# Tuning a minibinder along a strand and a helix

The binder covers a surface near the C-terminus of its target, the anaphase-promoting complex subunit 4 WD40 domain-containing protein from Endozoicomonas sp. 8E. This surface consists of a β-strand, a loop and a largely hydrophobic helical stretch. The binder's first strand pairs with the target strand, while its helix lies against the loop and helical stretch.

Target sequence, possibly one domain of the protein: MVRKNTIHENNVASAALSAEACHLLTGSRDNTAKIYRHMADGSWETITTIPHESWVNATVFSLDGEHALTASRDGTAKIYSLGCDGSWSEKACLSHDGWVQSASFSDDGSYVVTAGGHMVKITELKRSDLLPASPLFQRICTIL

Starting 64-residue minibinder: SYRERSLTIEITLNSPDPERARRIGEAIRADLRRRYPDADITVSYEDTPEFSRIRIRLRYLEEQ

Structure prediction before any mutation:
Amino acid sequence: MVRKNTIHENNVASAALSAEACHLLTGSRDNTAKIYRHMADGSWETITTIPHESWVNATVFSLDGEHALTASRDGTAKIYSLGCDGSWSEKACLSHDGWVQSASFSDDGSYVVTAGGHMVKITELKRSDLLPASPLFQRICTIL
Amino acid sequence: SYRERSLTIEITLNSPDPERARRIGEAIRADLRRRYPDADITVSYEDTPEFSRIRIRLRYLEEQ
């Protein structure tokens, strides 16, 4: 069952499910991303709308399901975090000098990597004893 | 012919730690110098009460 106002008003360009299918994240050419919660009656309810100023072309959850990441042609990527009360709130807005073409989490979830324009941004979410080393640099090198 | 290209790598540590930022910046500079020996590599740092930031600019020539 789909409730009114739970679907995008334009093409959905990206979708992701969190672990255990607790949440769904969608990105759309209507300039929004949406986070849905899986309800006890089997339906999906929109619990958060993530605004952007252009198409949202990439959406990703962290492996632990506690962070959501969007990338947009508006030149920003946004990181949302799941709070203890089950709500999602914006943790960061990362600005690039062009369309954000890719966005991902590091394997251990400690870093977010975004690429767009002539920039790669690496943002630490959790303190890590490991340097943002080999796997992240392999990605940077393939962008070059 | 060749064109000059640039790439900026910006790393933000949201738990401010200037010493750790410099260790990371030096490690990245060493790795990039080994991989791109002819590239110009500039590393700078910014520290605030909210974060420590490493900014690496890589400038290189690319064959068209």
């Amino acid at each position: 069952m789909v409730r009114k106002n739970t679907i995008h008003e334009n093409n959905v360009a990206s979708a992701a499910l969190s672990a255990e299918a607790c949440h769904l994240l969608t990105g759309s050419r209507d300039n929004t991303a949406k986070i849905y919660r899986h309800m006890a009656d089997g339906s999906w309810e929109t619990i958060t709308t993530i605004p952007h100023e252009s198409w949202v072309n990439a959406t990703v959850f962290s492996l632990d399901g506690e962070h959501a990441l969007t990338a947009s042609r508006d030149g920003t990527a946004k990181i949302y975090s799941l709070g203890c009360d089950g709500s999602w709130s914006e943790k960061a807005c990362l600005s690039h000098d062009g369309w954000v073409q890719s966005a991902s989490f590091s394997d251990d979830g400690s870093y977010v990597v975004t690429a767009g324009g002539h920039m790669v941004k690496i943002t630490e979410l959790k303190r890590s004893d490991l340097l943002p080393a080999s796997p992240l640099f392999q990605r940077i090198c393939t962008i070059l | 012919s060749y064109r000059e290209r640039s790439l900026t790598i910006e790393i933000t540590l949201n738990s401010p730690d200037p010493e750790r930022a410099r260790r990371i910046g030096e490690a990245i500079r060493a790795d990039l110098r080994r991989r791109y020996p002819d590239a110009d590599i500039t590393v700078s740092y910014e520290d605030t009460p909210e974060f420590s930031r490493i900014r690496i600019r890589l400038r290189y020539l690319e064959e068209q």

All structures and binding outcomes here come from computer prediction, not from experiment. Each design is built on and compared with the template, the best sequence so far. Residues numbered up to 64 are the binder's; all higher numbers are the target's.

## Design 1: p.Glu10Arg

Glu10 pairs its backbone with Val120 and Ile122, and its side chain rests against Lys121 in a salt bridge. With arginine here, the design ranks far worse, and no reliable binding arrangement emerges. Placing a positive charge beside Lys121 probably turns attraction into repulsion.

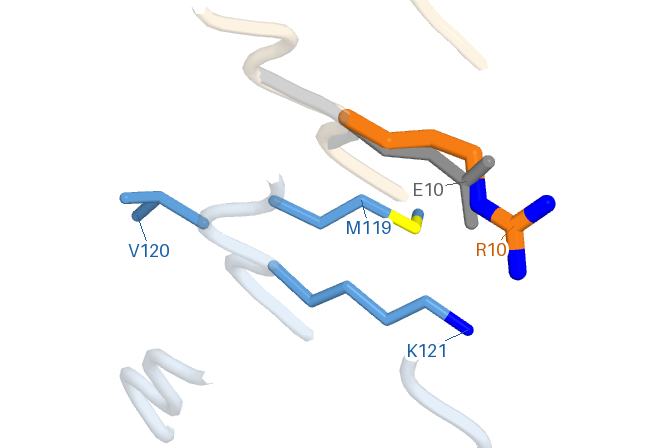
p.Glu10Arg near Met119, Val120 and Lys121, with the old side chain gray, the new one orange and target residues blue. The close-ups each come from a single predicted structure, whose polar contacts are dashed; only those that persist from model to model count as bonds in the text.

## Design 2: p.Thr8Met, p.Ile9Phe, p.Arg20Glu

Thr8 makes backbone hydrogen bonds with His118 and Val120, and Ile9 touches Ile140. Arg20 forms a salt bridge with Glu124, hydrogen-bonds to the Ser128 backbone and lies against the like-charged Arg127. The predicted effect is strongly negative, and the binder's placement becomes uncertain. Glu20 could repel Glu124, though either strand substitution may share the blame.

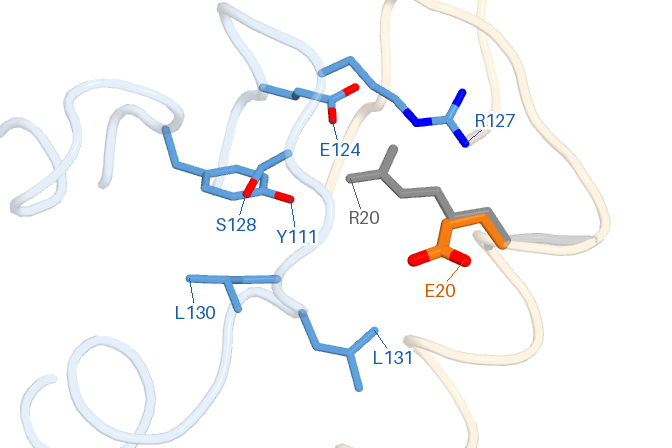
p.Arg20Glu, overlaid on the earlier pose, near Glu124, Arg127 and Ser128.

## Design 3: p.Ser6Arg, p.Asp17Gln, p.Arg35Lys

Ser6 grazes His118, Asp17 forms a salt bridge with Arg127, and Arg35 leans on Cys141. The modelled interaction gets stronger, so this design becomes the template. Arg6 packs against His118, and Lys35 adds a hydrogen bond to the Cys141 backbone. These gains may outweigh the salt bridge that Gln17 gives up, but no substitution can be credited alone.

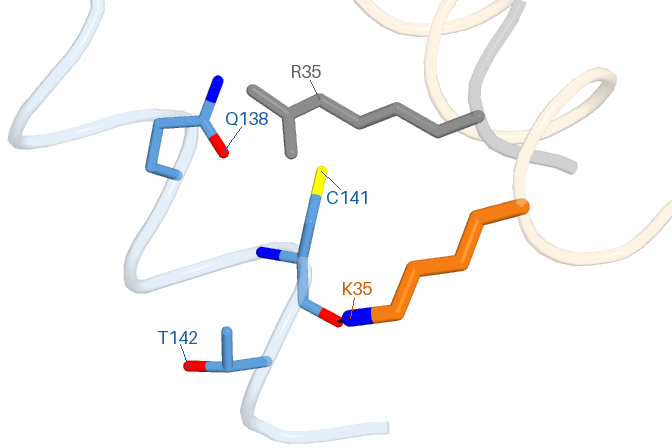
p.Arg35Lys with Gln138, Cys141 and Thr142.

## Design 4: p.Arg6His, p.Leu7Met, p.Glu10Met

Arg6 contacts His118, Leu7 sits against Met119 and Leu144, and Glu10 pairs with Lys121. This combination ranks far worse. His6 still meets His118, while Met7 trades Met119 for His118 and Val120. Met10 keeps the backbone bonds and packing but has no charge, making the missing salt bridge a likely cause.

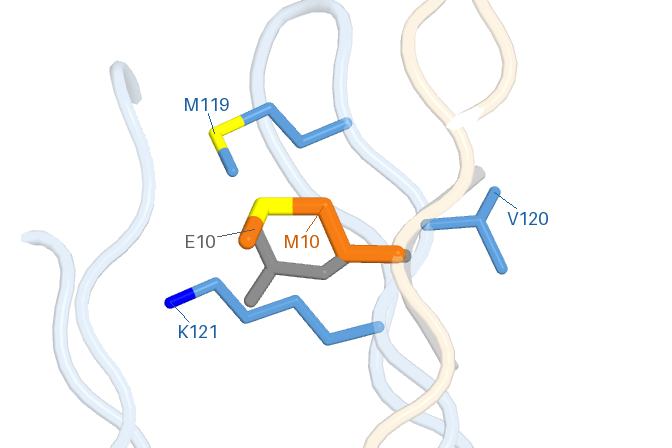
p.Glu10Met beside Met119, Val120 and Lys121.

## Design 5: p.Leu13Gly

Leu13, in the loop after the binder's first strand, only brushes Glu124. Removing its side chain leaves the ranking about the same, and the template stays. Gly13 also just brushes Glu124, and some helix contacts rearrange. The leucine seems to contribute little.

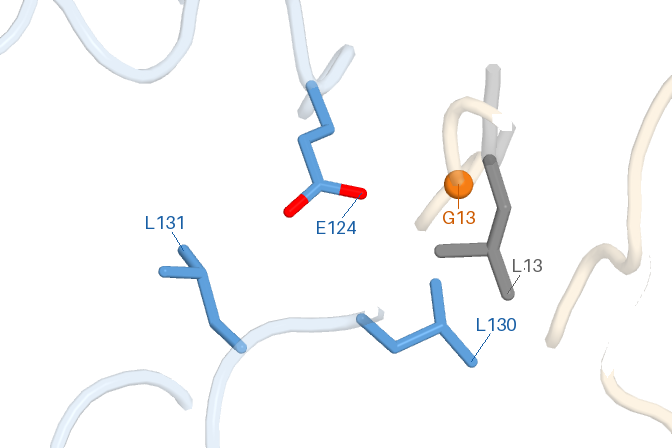
p.Leu13Gly near Glu124, Leu130 and Leu131.

## Design 6: p.Asn14Gly

Asn14, in the same loop, rests against Glu124 and hydrogen-bonds to it through the binder's backbone. The predicted effect is neutral, so glycine is not adopted. Gly14 loses the packing but keeps the hydrogen bond, which needs no side chain.

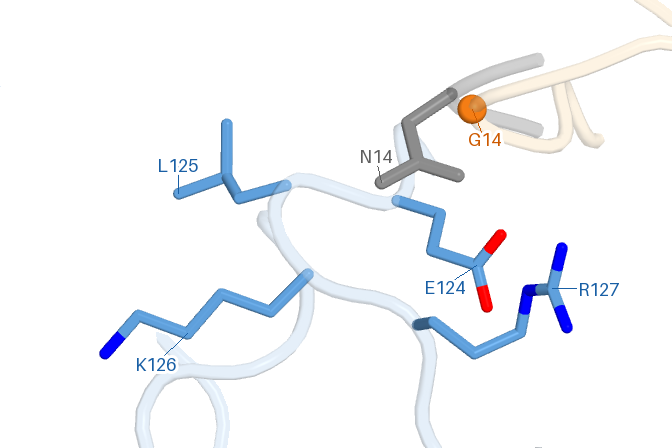
p.Asn14Gly beside the target loop from Glu124 to Arg127.

## Design 7: p.Leu7Glu, p.Arg20Tyr, p.Lys35Leu

Leu7 touches Met119 and Leu144, and Lys35 meets Cys141. Arg20 contacts Glu124, Arg127 and Ser128, plus Tyr111 in this template. The modelled interaction gets much weaker. Glu7 touches His118 instead, Leu35 moves to Phe137, and Tyr20 replaces the arginine's network with a bond to the Leu131 backbone. Losing hydrophobic packing at position 7 and the salt bridge at position 20 could both matter.

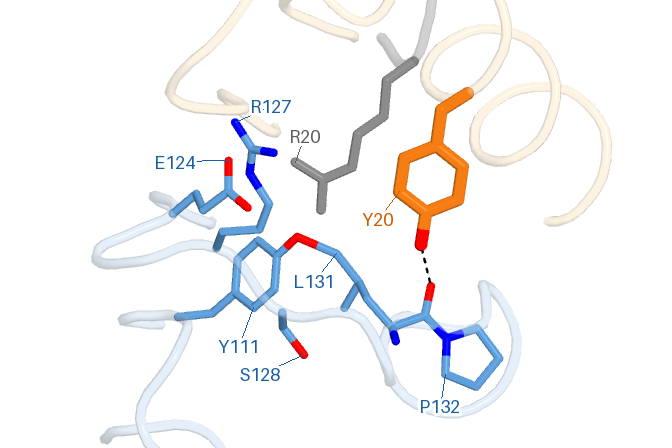
p.Arg20Tyr among Tyr111, Glu124, Arg127, Ser128 and Leu131.

## Design 8: p.Leu7Phe, p.Ile9Val, p.Arg20Asn

Leu7 and Ile9 face Met119, Leu144 and Ile140, while Arg20 reaches from the binder's helix to Glu124. The design ranks far worse, and the binder shifts on the target. Phe7 retains Leu144 and Val9 retains Ile140, but Asn20 makes no lasting contact. Short and neutral, it probably cannot do the arginine's job, although it is not tested alone.

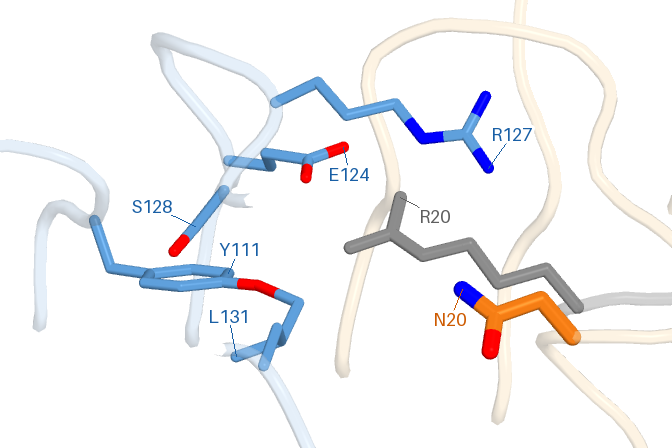
p.Arg20Asn with Tyr111, Glu124, Arg127 and Ser128.

## Design 9: p.Thr8Phe

Thr8 engages His118 and Val120 through its backbone. With phenylalanine, the modelled interaction is essentially unchanged, and the template is kept. Phe8 preserves the strand pairing and packs against His118, but Arg6 loses His118 and Leu7 loses Met119. The gain and losses may cancel.

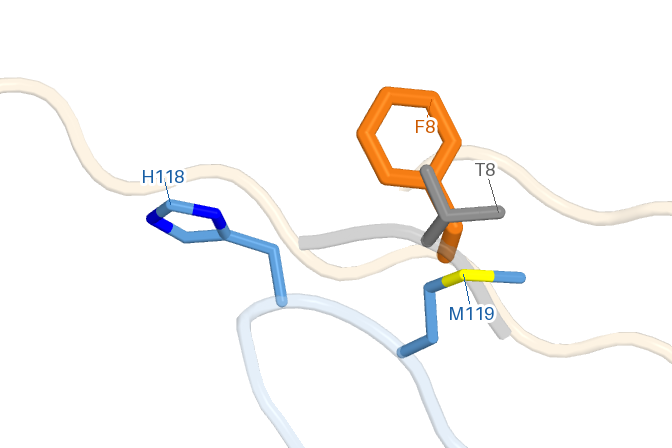
p.Thr8Phe next to His118 and Met119.

## Design 10: p.Leu7Met, p.Glu10Phe, p.Lys35Leu

Leu7 contacts Met119 and Leu144, Glu10 bridges to Lys121, and Lys35 bonds to the Cys141 backbone. Together, the substitutions have a strongly negative predicted effect. Met7 touches Val120 and Leu144, and Leu35 meets Cys141 without the hydrogen bond. Phe10 covers Met119 and Lys121, but this packing apparently cannot replace the charge pair.

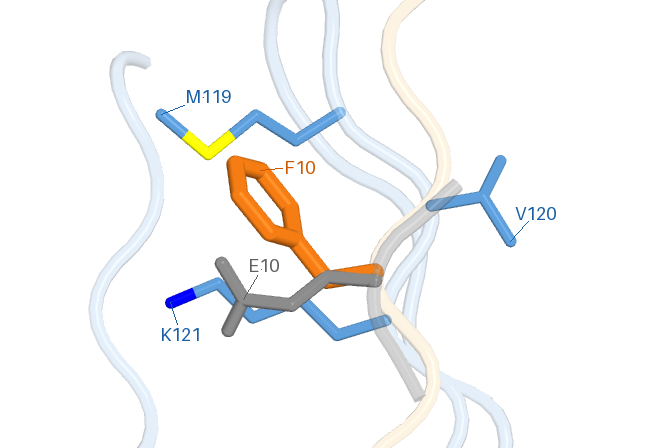
p.Glu10Phe against Met119, Val120 and Lys121.

## Design 11: p.Lys35Gln

Lys35, on the binder's helix, packs against Cys141 and hydrogen-bonds to its backbone. Glutamine ranks about level and is not carried forward. Gln35 hardly reaches Cys141, which suggests that this bond is dispensable and may not explain the gain in design 3.

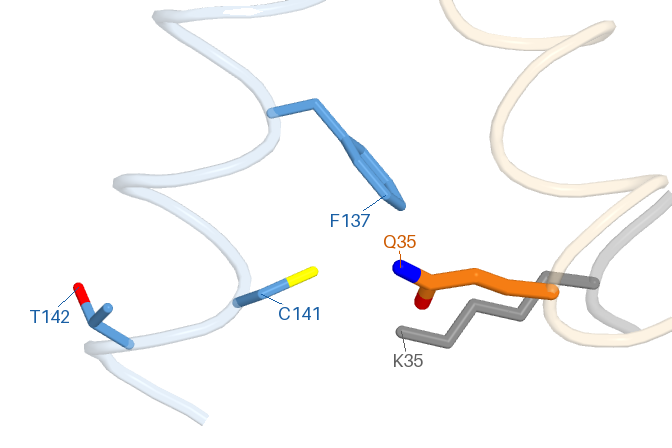
p.Lys35Gln near Phe137, Cys141 and Thr142.

## Design 12: p.Leu13Arg, p.Gln17Val, p.Leu58Phe

Leu13 skims Glu124, Gln17 skims Glu124 and Arg127, and Leu58, on the binder's third strand, touches Leu144. A much weaker modelled interaction results. Phe58 keeps Leu144, Arg13 makes only glancing contacts, and Val17 has no steady partner. The unchanged Arg20 loses Tyr111, Arg127 and its salt bridge with Glu124, so the damage may be indirect.

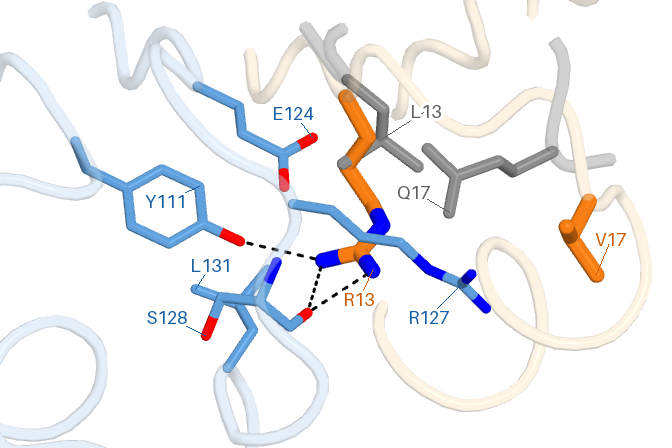
p.Leu13Arg and p.Gln17Val around Tyr111, Glu124, Arg127 and Leu131.

## Design 13: p.Arg6Asn, p.Leu7Met, p.Ile28Arg

Arg6 touches His118, Leu7 touches Met119 and Leu144, and Ile28 rests on Phe137. The ranking hardly moves, and the template stands. Asn6 only grazes His118, and Met7 keeps Leu144. Arg28 still packs against Phe137 while bonding to the Pro132 backbone. Met7 is tolerated here, which points further toward position 10 as the problem in designs 4 and 10.

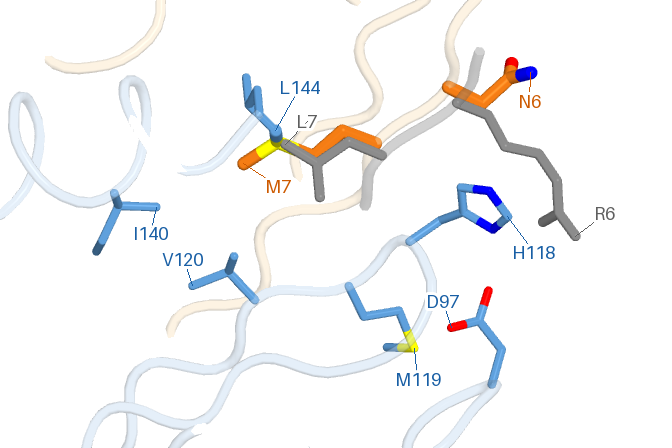
p.Leu7Met and p.Arg6Asn with His118, Met119, Val120 and Leu144.

## Design 14: p.Glu10Gly

Glu10 offers both backbone pairing and a side chain that meets Lys121. Glycine alone has a strongly negative predicted effect. The backbone bonds survive, but the Lys121 contacts vanish. Glycine's flexibility may also destabilize the strand, yet the lost negative charge is what all the replacements at this position share.

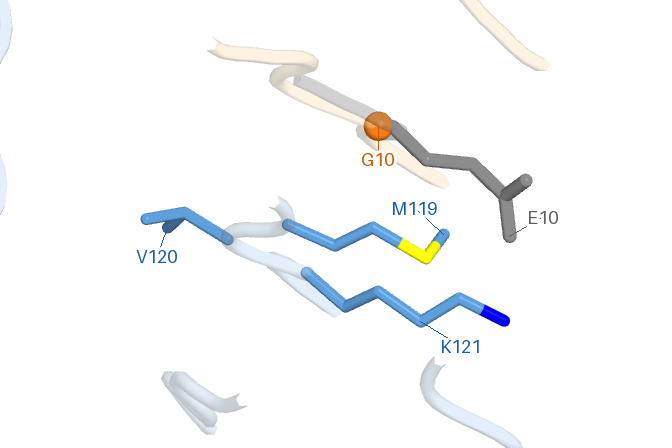
p.Glu10Gly opposite Met119, Val120 and Lys121.

## Design 15: p.Asn14Ala

Asn14 packs against Glu124 and makes a backbone hydrogen bond to it. The alanine version ranks better and becomes the template. Ala14 keeps both contacts and adds packing against Lys126. Since glycine gave no gain, a methyl group plausibly fits this loop snugly where glycine offers nothing to pack.

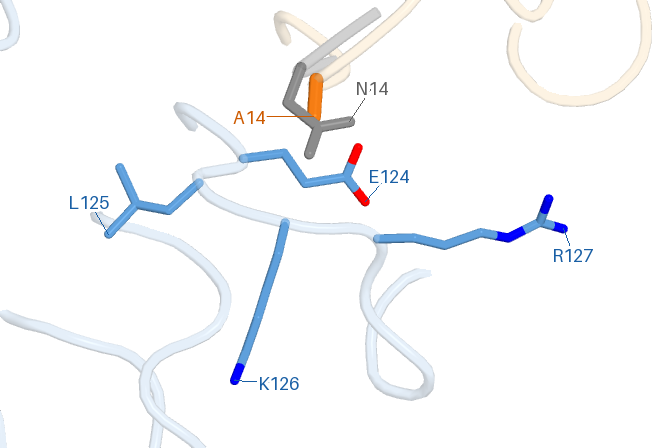
p.Asn14Ala with Glu124, Leu125, Lys126 and Arg127.

## Design 16: p.Leu7Lys, p.Leu13Tyr, p.Tyr36Arg

Leu7 lies against Met119 and Leu144. Leu13 lightly touches Glu124 and Leu131, and Tyr36 lightly touches Leu144. The modelled interaction weakens greatly. Tyr13 gains packing with Ile122, Glu124 and Pro132 and a hydrogen bond to Glu124, but Lys7 and Arg36 find no stable partners. The binder shifts and its strand pairing changes, with Thr8 losing its backbone bonds. Charges near Leu144, the bulky tyrosine, or both may displace it.

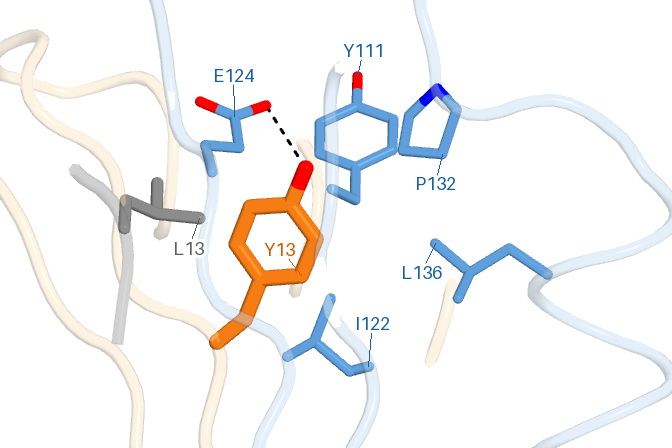
p.Leu13Tyr near Ile122, Glu124 and Pro132, with the old binder overlaid on the new pose.

## Design 17: p.Arg6Tyr, p.Ala14Ile, p.Asp31His

Arg6 meets His118, Ala14 meets Glu124 and Lys126, and Asp31 rests on Phe137. This design ranks worse. Tyr6 barely reaches His118, His31 adds Cys141, and Ile14 exchanges Lys126 for Leu125. The branched isoleucine may fit less well than alanine, though its effect is not isolated.

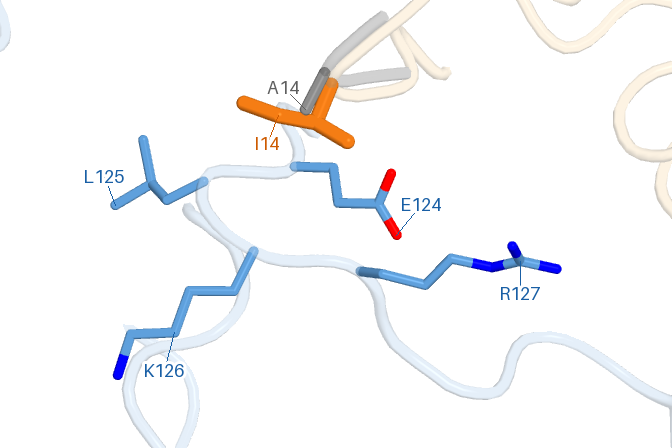
p.Ala14Ile beside Glu124, Leu125 and Lys126.

## Design 18: p.Ala14Arg, p.Ala27Val, p.Lys35Arg

Ala14 sits against Glu124 and Lys126, Ala27 grazes Ala133, and Lys35 touches Phe137 in this template. The predicted effect is negative. Val27 still only grazes Ala133, Arg35 moves to Cys141, and Arg14 keeps the alanine's contacts while adding Arg127. The contacts give no clear explanation, although Arg14 brings positive charge close to Lys126 and Arg127.

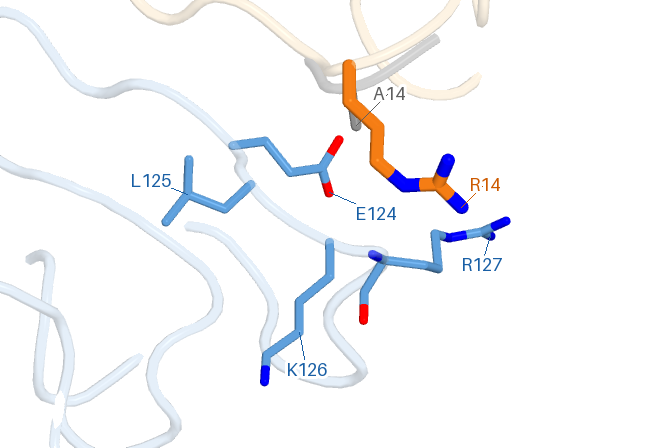
p.Ala14Arg beside Glu124, Lys126 and Arg127.

## The resulting binder

Design 15 is the best overall, carrying p.Ser6Arg, p.Asn14Ala, p.Asp17Gln and p.Arg35Lys. It ranks far better than the start, and its interface is predicted with confidence.

Final sequence: SYRERRLTIEITLASPQPERARRIGEAIRADLRRKYPDADITVSYEDTPEFSRIRIRLRYLEEQ

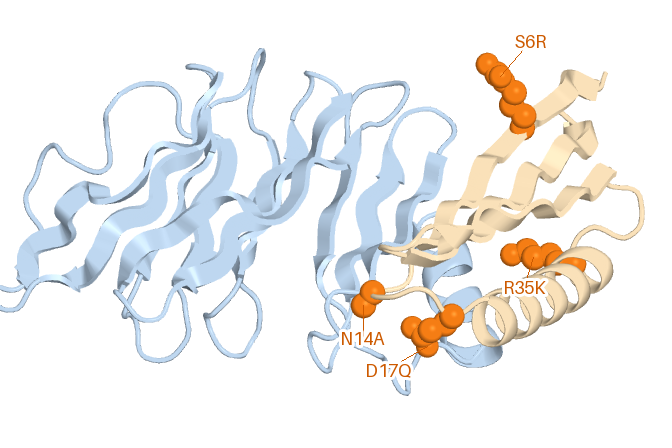
The final complex, with the target pale blue, the binder pale orange and side chains that differ from the start as orange spheres.

## What this target wants

The predictions favor a binder strand whose positions 8, 10 and 12 pair through the backbone with the target from His118 to Glu124. The clearest side-chain preference is glutamate at position 10, facing Lys121. Arginine at position 20, reaching Glu124 and Ser128, also appears important, although it is only ever replaced alongside other residues. At position 14, small alanine is favored against Glu124 and Lys126.

The best models keep hydrophobic residues at positions 7, 9 and 11 against Met119, Leu144, Ile140 and Ile122. On the binder's helix, Ile24 covers Leu131, while Asp31, Leu32 and Lys35 surround Phe137. Positions 6, 8, 13, 28 and 35 each tolerate some change.

The predictions argue against removing or reversing the charge at position 10. More tentatively, they disfavor disturbing Arg20, putting a charge at position 7, or placing a bulky residue at position 14.